# Design review: a minibinder against a YwqK family antitoxin

Target, a toxin-antitoxin system YwqK family antitoxin from Eubacteriales: MQNKLLDRDFILSNGIDYDELEVDYDRFGDKEFILCEGKEKFFSGITYSLFPNGNIEFYAFFREGFKEGEFVQFYEDNKIKCIQNMRRGRTYGIRRMFYKDGTKKLEARYEYGVCLTLKEWDEEGNLIKNKSEPTEDDIKLRNSQEKCYKNIIERELYGSK

Starting binder, 63 residues: MTDLKFQIKFLKENVEYYKENKEEGFEYIEILENKSKSPEYSEEDKKYVSDSAKEIRKYLKEN

In silico complex, binder last:
């Protein structure tokens, strides 16, 4: 892996406990994004949660209130449970999951939060699910999310006219 | 079920984009409603999608 996972000391020293962040809502009452304490500023940085035993349950990178970059989840014994990357709150790229013994469980490719391909294995290593290609509807949803994302980025750079 | 819920949340989070791109928004809603009809989804999931679609369509039609 070219980019190493963050270690516990770095996460605790540079991150904020997820329970200390505030969530805001949109006009429909169920949109979530992360705010700094005081609700005046969208959160950018690292957040984490701990298991009762003090081990990291997850850490995530945020930019301007949405997940952006690594999102890593762990089992109680520090073994990796799930690795994925986020782009403005949606999984983008390869998402990998593992069983507690470290064997692979799932490998899926996402774009803009839409699952395009997926393989899933049982604990004995047998392939139990294989989505080899996206459906036509998957492509339509993915393309719509891409257009929305590009429109947002464009407005942030140049403003709405 | 989780995927449908997250796709609905995507629509809600980005409703201002779909307000300006209504045909795309209505198509997105239709795809999610059709997906929810699969027997793999619970009645709770189907109701969530149906209720959410109604709210979003109303917003798009009125704005």
């Amino acid at each position: 892996m070219q980019n190493k996972l963050l270690d516990r000391d770095f996460i605790l020293s540079n991150g904020i406990d997820y329970d200390e962040l505030e969530v805001d809502y949109d006009r429909f009452g169920d949109k979530e994004f992360i705010l700094c304490e005081g609700k005046e500023k969208f959160f950018s940085g690292i957040t984490y949660s701990l298991f009762p035993n003090g081990n990291i349950e997850f850490y995530a990178f945020f930019r301007e209130g949405f997940k952006e970059g690594e999102f890593v989840q762990f089992y109680e014994d520090n073994k990796i449970k799930c690795i994925q990357n986020m782009r403005r709150g949606r999984t983008y790229g390869i998402r990998r999951m593992f069983y507690k013994d470290g064997t692979k469980k799932l490998e899926a490719r996402y774009e803009y939060g839409v699952c395009l391909t997926l393989k899933e294995w049982d604990e004995e290593g047998n392939l139990i699910k294989n989505k080899s290609e996206p459906t036509e509807d998957d492509i339509k949803l993915r393309n719509s999310q891409e257009k929305c994302y590009k429109n947002i980025i464009e407005r942030e750079l140049y403003g709405s006219k | 079920m989780t995927d449908l819920k997250f796709q609905i949340k995507f629509l809600k989070e980005n409703v201002e984009y779909y307000k300006e791109n209504k045909e795309e928004g209505f198509e997105y809603i239709e795809i999610l409603e059709n997906k929810s009809k699969s027997p793999e989804y619970s009645e709770e999931d189907k109701k969530y999608v149906s209720d959410s679609a109604k709210e979003i369509r109303k917003y798009l039609k009125e704005n």

The site centres on a target helix running from Asp137 past Cys148, with neighbouring loops that carry Arg27, Phe28, Asp30, Arg90 and Gly113. Binder helix 1 spans these loops and the later turns of the target helix, helix 2 lies along the earlier turns, and helix 3 reaches target Arg27 and Phe28. All structures and effects on binding described here are computed rather than measured.

## The target helix and its flanks

The interface with the target after E24Y is plausibly far less stable. In the parent, Glu24 of binder helix 2 rests against target Ser144 and hydrogen-bonds to it. The variant cannot be placed reliably on the target, so a poor fit of the bulky ring at this polar spot is only an inference.

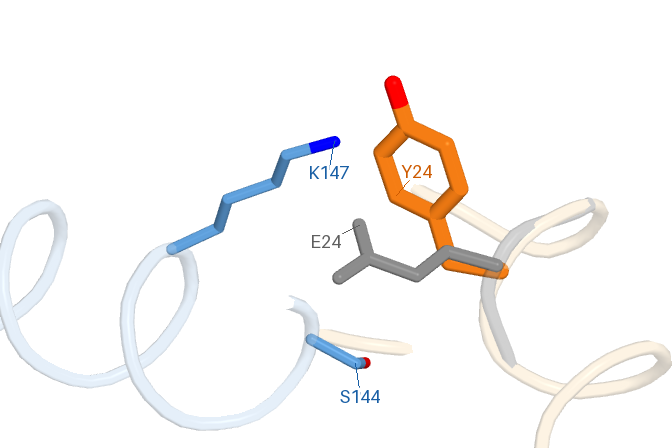
E24Y near target Ser144 and Lys147, with the old side chain in gray, the new one in orange and target residues in blue. These views use one predicted model apiece and draw its polar contacts as dashes; some don't hold up in repeat predictions, and the text doesn't count them.

The I31R variant is predicted to be a much weaker binder than the parent. Binder Ile31, also on helix 2, lies against target Asp137, Lys140 and Leu141. No dependable pose emerges with arginine, whose long, charged side chain probably suits the leucine and lysine less well than a compact hydrocarbon does.

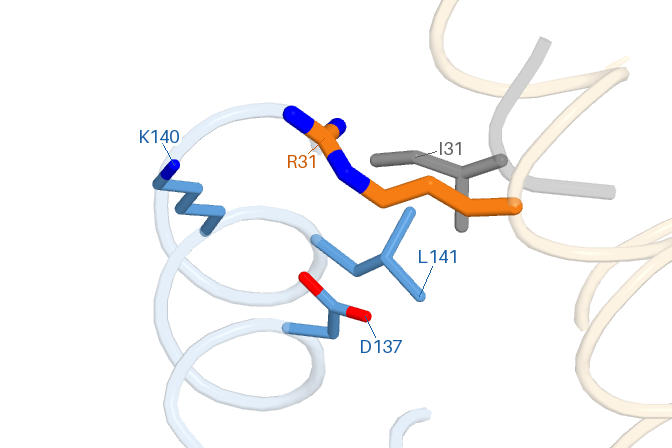
I31R beside target Asp137, Lys140 and Leu141.

As a result of Q7R, much of the predicted affinity is lost. Gln7 on binder helix 1 hydrogen-bonds to target Gln145 and the backbone of Gly113. An amide can both donate and accept hydrogen bonds, whereas the larger arginine side chain only donates. That mismatch may be the cause, though the variant's pose is uncertain.

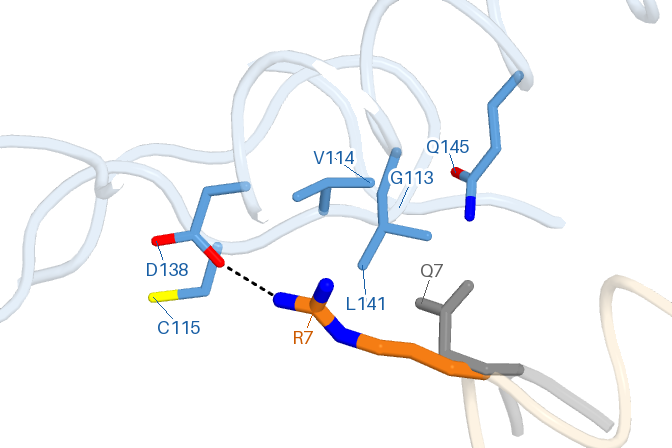
Q7R among target residues including Gly113, Val114, Leu141 and Gln145.

After Y18L, the modelled interface is far less stable. Binder Tyr18 reaches from helix 1 to hydrogen-bond with target Ser144, while leucine finds no lasting partner. Binder Glu24 also lets go of Ser144, and binder Tyr28 leaves target Leu141. New contacts appear earlier in helix 1, but apparently do not make up for the looser hold on the target helix.

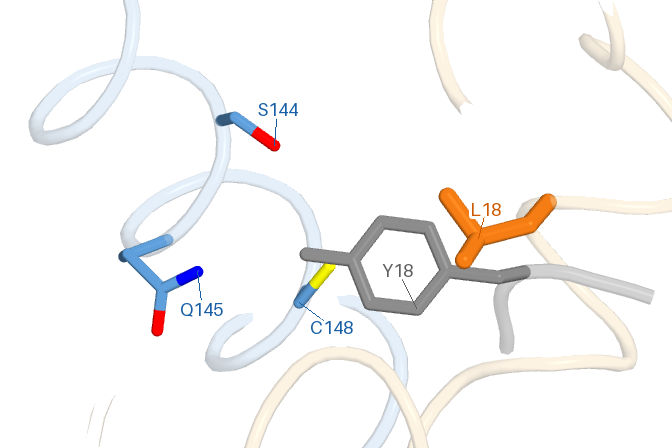
Y18L facing target Ser144, Gln145 and Cys148.

The E55K variant is a weaker predicted binder than the parent, which is still the starting design. Both glutamate and lysine at this helix 3 position lie against target Phe28, so the contacts do not explain the cost of reversing the charge.

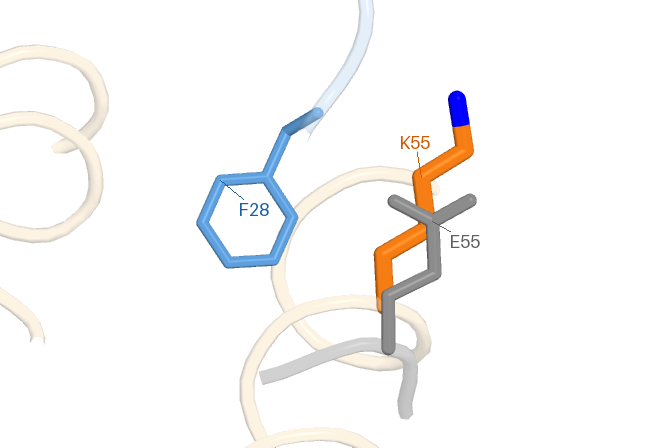
E55K next to target Phe28.

## The target's arginines and the adjoining helix

With N14D, predicted affinity toward the target is gained. Asn14 on binder helix 1 touches target Cys148, and aspartate keeps that contact while adding a salt bridge to target Arg90. A complementary charge with almost no change in shape is the likely benefit. Other contacts shift too: binder Glu24 pairs with target Lys147, for example, while binder Gln7 loses its hydrogen bond to target Gln145. This variant becomes the parent.

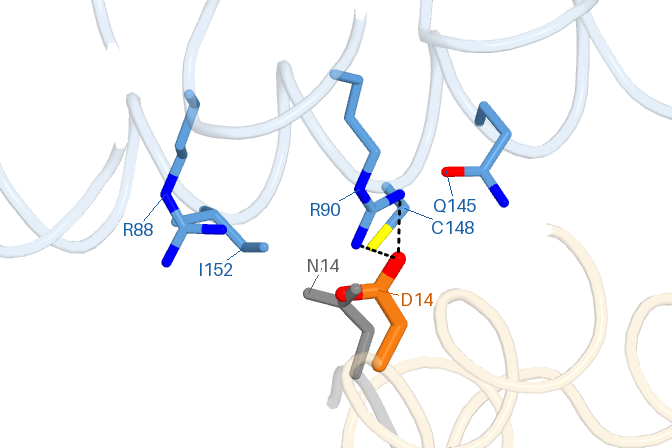
N14D with target Arg88, Arg90, Gln145, Cys148 and Ile152.

The interface after E20L is plausibly much less stable. In the new parent, Glu20 of binder helix 1 forms a salt bridge with target Arg155. Leucine cannot make that pairing, but without a trustworthy pose for the variant, the size of the loss is unexplained.

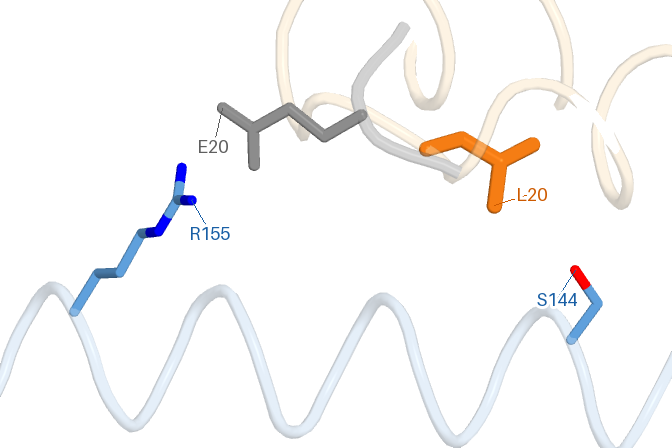
E20L with target Ser144 and Arg155, the variant superimposed on the parent's pose.

The E16H variant is about level with the parent in predicted binding and is not kept. Binder Glu16, on helix 1, pairs with target Arg27, whereas histidine makes no consistent contact. The salt bridges from binder Lys12 to target Asp30 and from binder Glu20 to target Arg155 also disappear. These pairs seem dispensable, which suggests that E20L costs more than just its bridge.

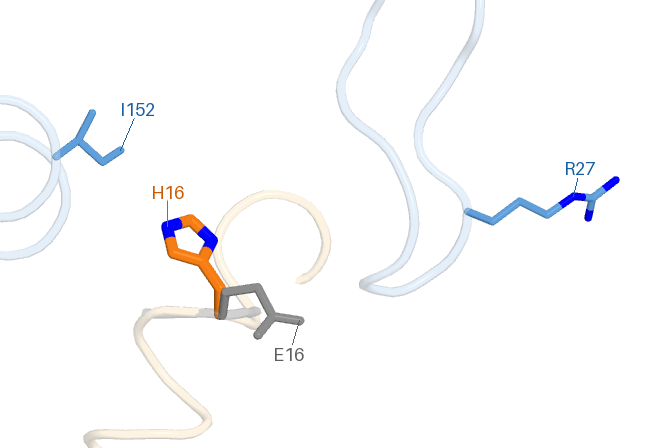
E16H near target Arg27 and Ile152.

As a result of I31Y, computed affinity falls sharply. Tyrosine retains the isoleucine's contacts with target Asp137 and Leu141 and adds a hydrogen bond to target Asp138, but no longer touches Lys140. Binder Tyr18 also loses its bond to target Ser144, and binder Tyr17 leaves target Lys147. The larger ring may disturb how the binder sits along the helix.

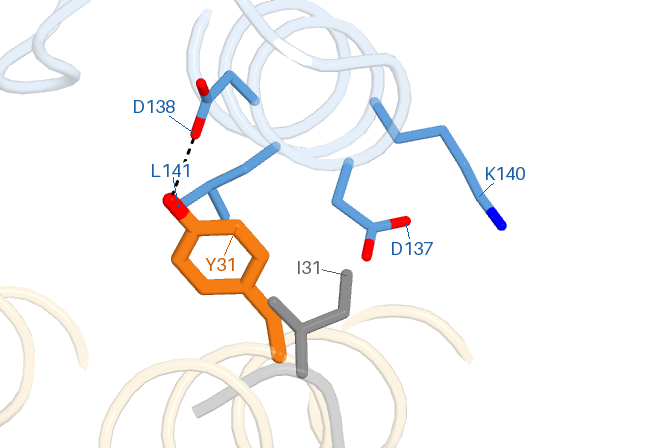
I31Y beside target Asp137, Asp138, Lys140 and Leu141.

The interface after E16R is plausibly about as stable as before, and the parent is retained. The salt bridge to target Arg27 gives way to contact with target Arg155, bringing like charges close together. Since glutamate, histidine and arginine fare alike, binder position 16 appears fairly indifferent to charge.

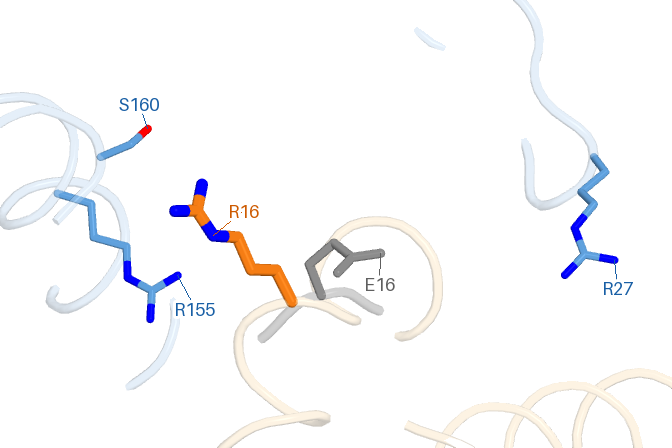
E16R with target Arg27, Arg155 and Ser160.

The Y17H variant is expected to bind far more weakly than the parent. Tyr17 on binder helix 1 lies across target Lys147, Cys148 and Asn151, while histidine reaches only Lys147. The binder's Glu20 and Ile56 lose contacts as well, but the smaller ring's poorer coverage of the helix is the likelier cause.

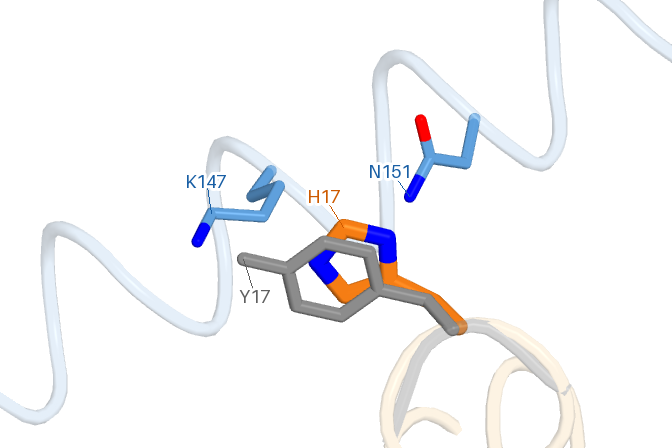
Y17H against target Lys147 and Asn151, the parent superimposed on the variant's pose.

## The Cys115 strand and the Phe28 loop

As a result of D3Y, modelled affinity rises. Asp3, near the start of binder helix 1, has no regular partner on the target. Tyrosine settles against target Tyr110 and Cys115 and hydrogen-bonds to the Cys115 backbone. Its ring and hydroxyl plausibly suit these strands, which offer both nonpolar surface and a backbone partner. D3Y joins N14D in the parent.

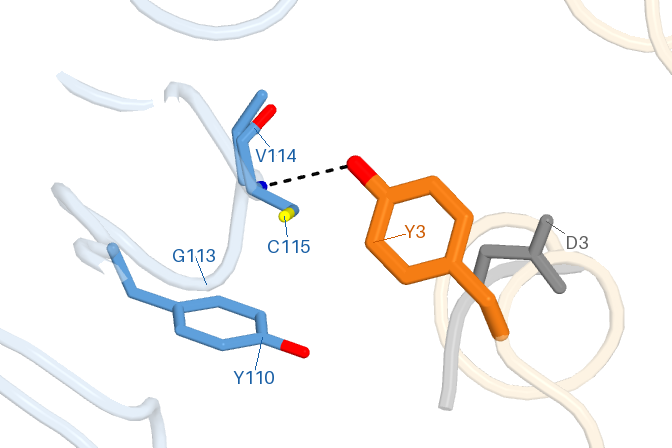
D3Y with target Tyr110, Gly113, Val114 and Cys115.

The interface after V15R is plausibly more stable. Val15 on binder helix 1 contacts target Phe28, and arginine preserves that contact while forming a salt bridge with target Asp30. Its length and charge seem to suit a loop with aromatic and acidic residues close together. The gain comes despite reduced packing by binder Glu27 and Tyr59, and despite binder Lys19 approaching the like charge of target Arg27. V15R is carried forward too.

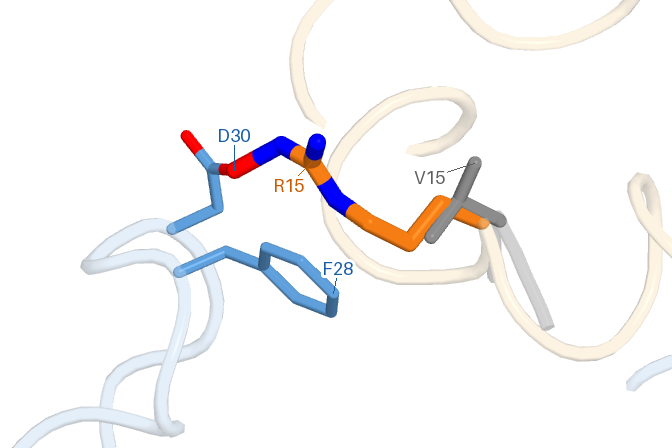
V15R beside target Phe28 and Asp30.

## Around Leu141, Phe28 and Arg90

The I31K variant is predicted to be a far weaker binder than this parent. No well-defined pose is found once lysine replaces the isoleucine that sits on target Asp137, Lys140 and Leu141. Arginine, tyrosine and lysine are all longer and more polar than isoleucine, so size, polarity or both may underlie their shared result.

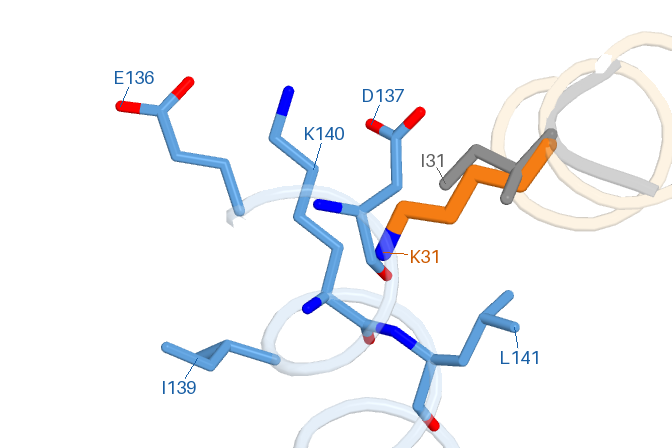
I31K near target Asp137, Lys140 and Leu141, the variant overlaid on the parent's pose.

With Y59I, predicted affinity is essentially neither gained nor lost, and the substitution is not adopted. Tyr59 on binder helix 3 only grazes target Phe28 in this parent, and isoleucine makes no persistent contact, so there is probably little to lose. The bridge from binder Glu16 to target Arg27 again disappears without evident cost.

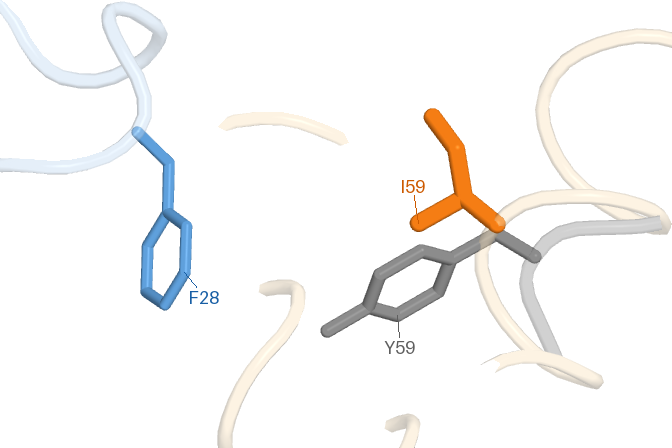
Y59I near target Phe28.

The interface after F10K is plausibly less stable. Phe10 on binder helix 1 rests against target Arg90 and Gly113. Lysine keeps only the Arg90 contact and puts a positive charge beside it, probably introducing repulsion where an aromatic ring sits comfortably.

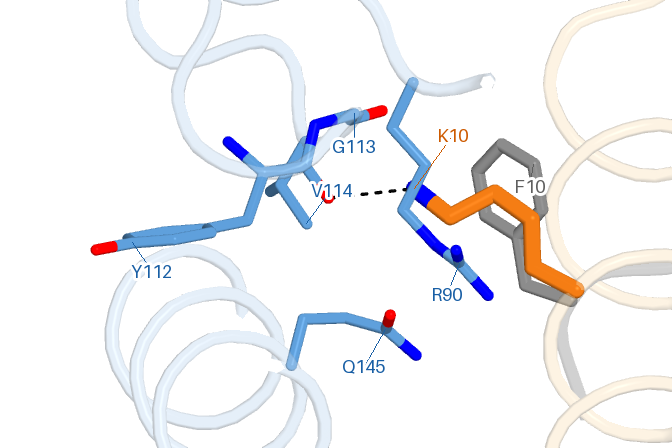
F10K among target Arg90, Tyr112, Gly113, Val114 and Gln145.

The D14H variant is computed to be a weaker binder than the parent. Histidine still touches target Cys148 but lacks the aspartate's salt bridge to target Arg90. Binder Glu13 loses its own bridge to that arginine, and binder Lys12 and Arg15 lose packing on the target's Phe28 loop. Aspartate outperforms both asparagine and histidine, which points to its negative charge as the useful feature.

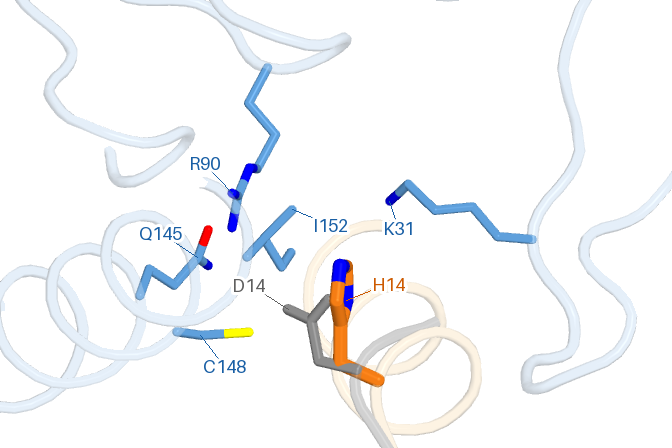
D14H with target Lys31, Arg90, Gln145, Cys148 and Ile152.

## The whole interface

The best design combines D3Y, N14D and V15R. It has a confidently modelled interface and is predicted to bind far better than the starting design.

Its sequence is: MTYLKFQIKFLKEDREYYKENKEEGFEYIEILENKSKSPEYSEEDKKYVSDSAKEIRKYLKEN

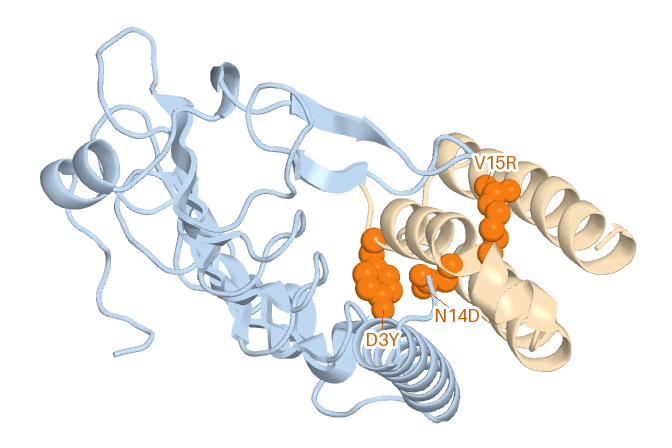
The final complex, with the target in pale blue, the binder in pale orange and the D3Y, N14D and V15R side chains as orange spheres.

Along the target helix, the predictions favor close packing supported by hydrogen bonds. Binder position 31 does best with a compact hydrophobic isoleucine against target Leu141, and position 17 with a tyrosine spanning target Lys147, Cys148 and Asn151. Binder Tyr18 and Glu24 are preferred as polar partners for target Ser144. Binder Tyr28 also lies on this helix, though no variant tests it.

Across the loops and strands, the predictions favor side chains that combine packing with a matched polar contact: binder Tyr3 at target Tyr110 and Cys115, binder Asp14 between target Arg90 and Cys148, and binder Arg15 at target Phe28 and Asp30. They also favor keeping the binder's Gln7 amide at the target's Gly113 backbone and its Phe10 ring against target Arg90. Binder Glu20 and Glu55 are worth retaining, although their contacts do not establish why, while positions 16 and 59 tolerate the substitutions tried.

The binder changes to avoid, by these predictions, are long charged or aromatic side chains at position 31, positive charge at 7 or 10, loss of the acid at 14, a smaller ring at 17, leucine at 18 and a bulky ring at 24.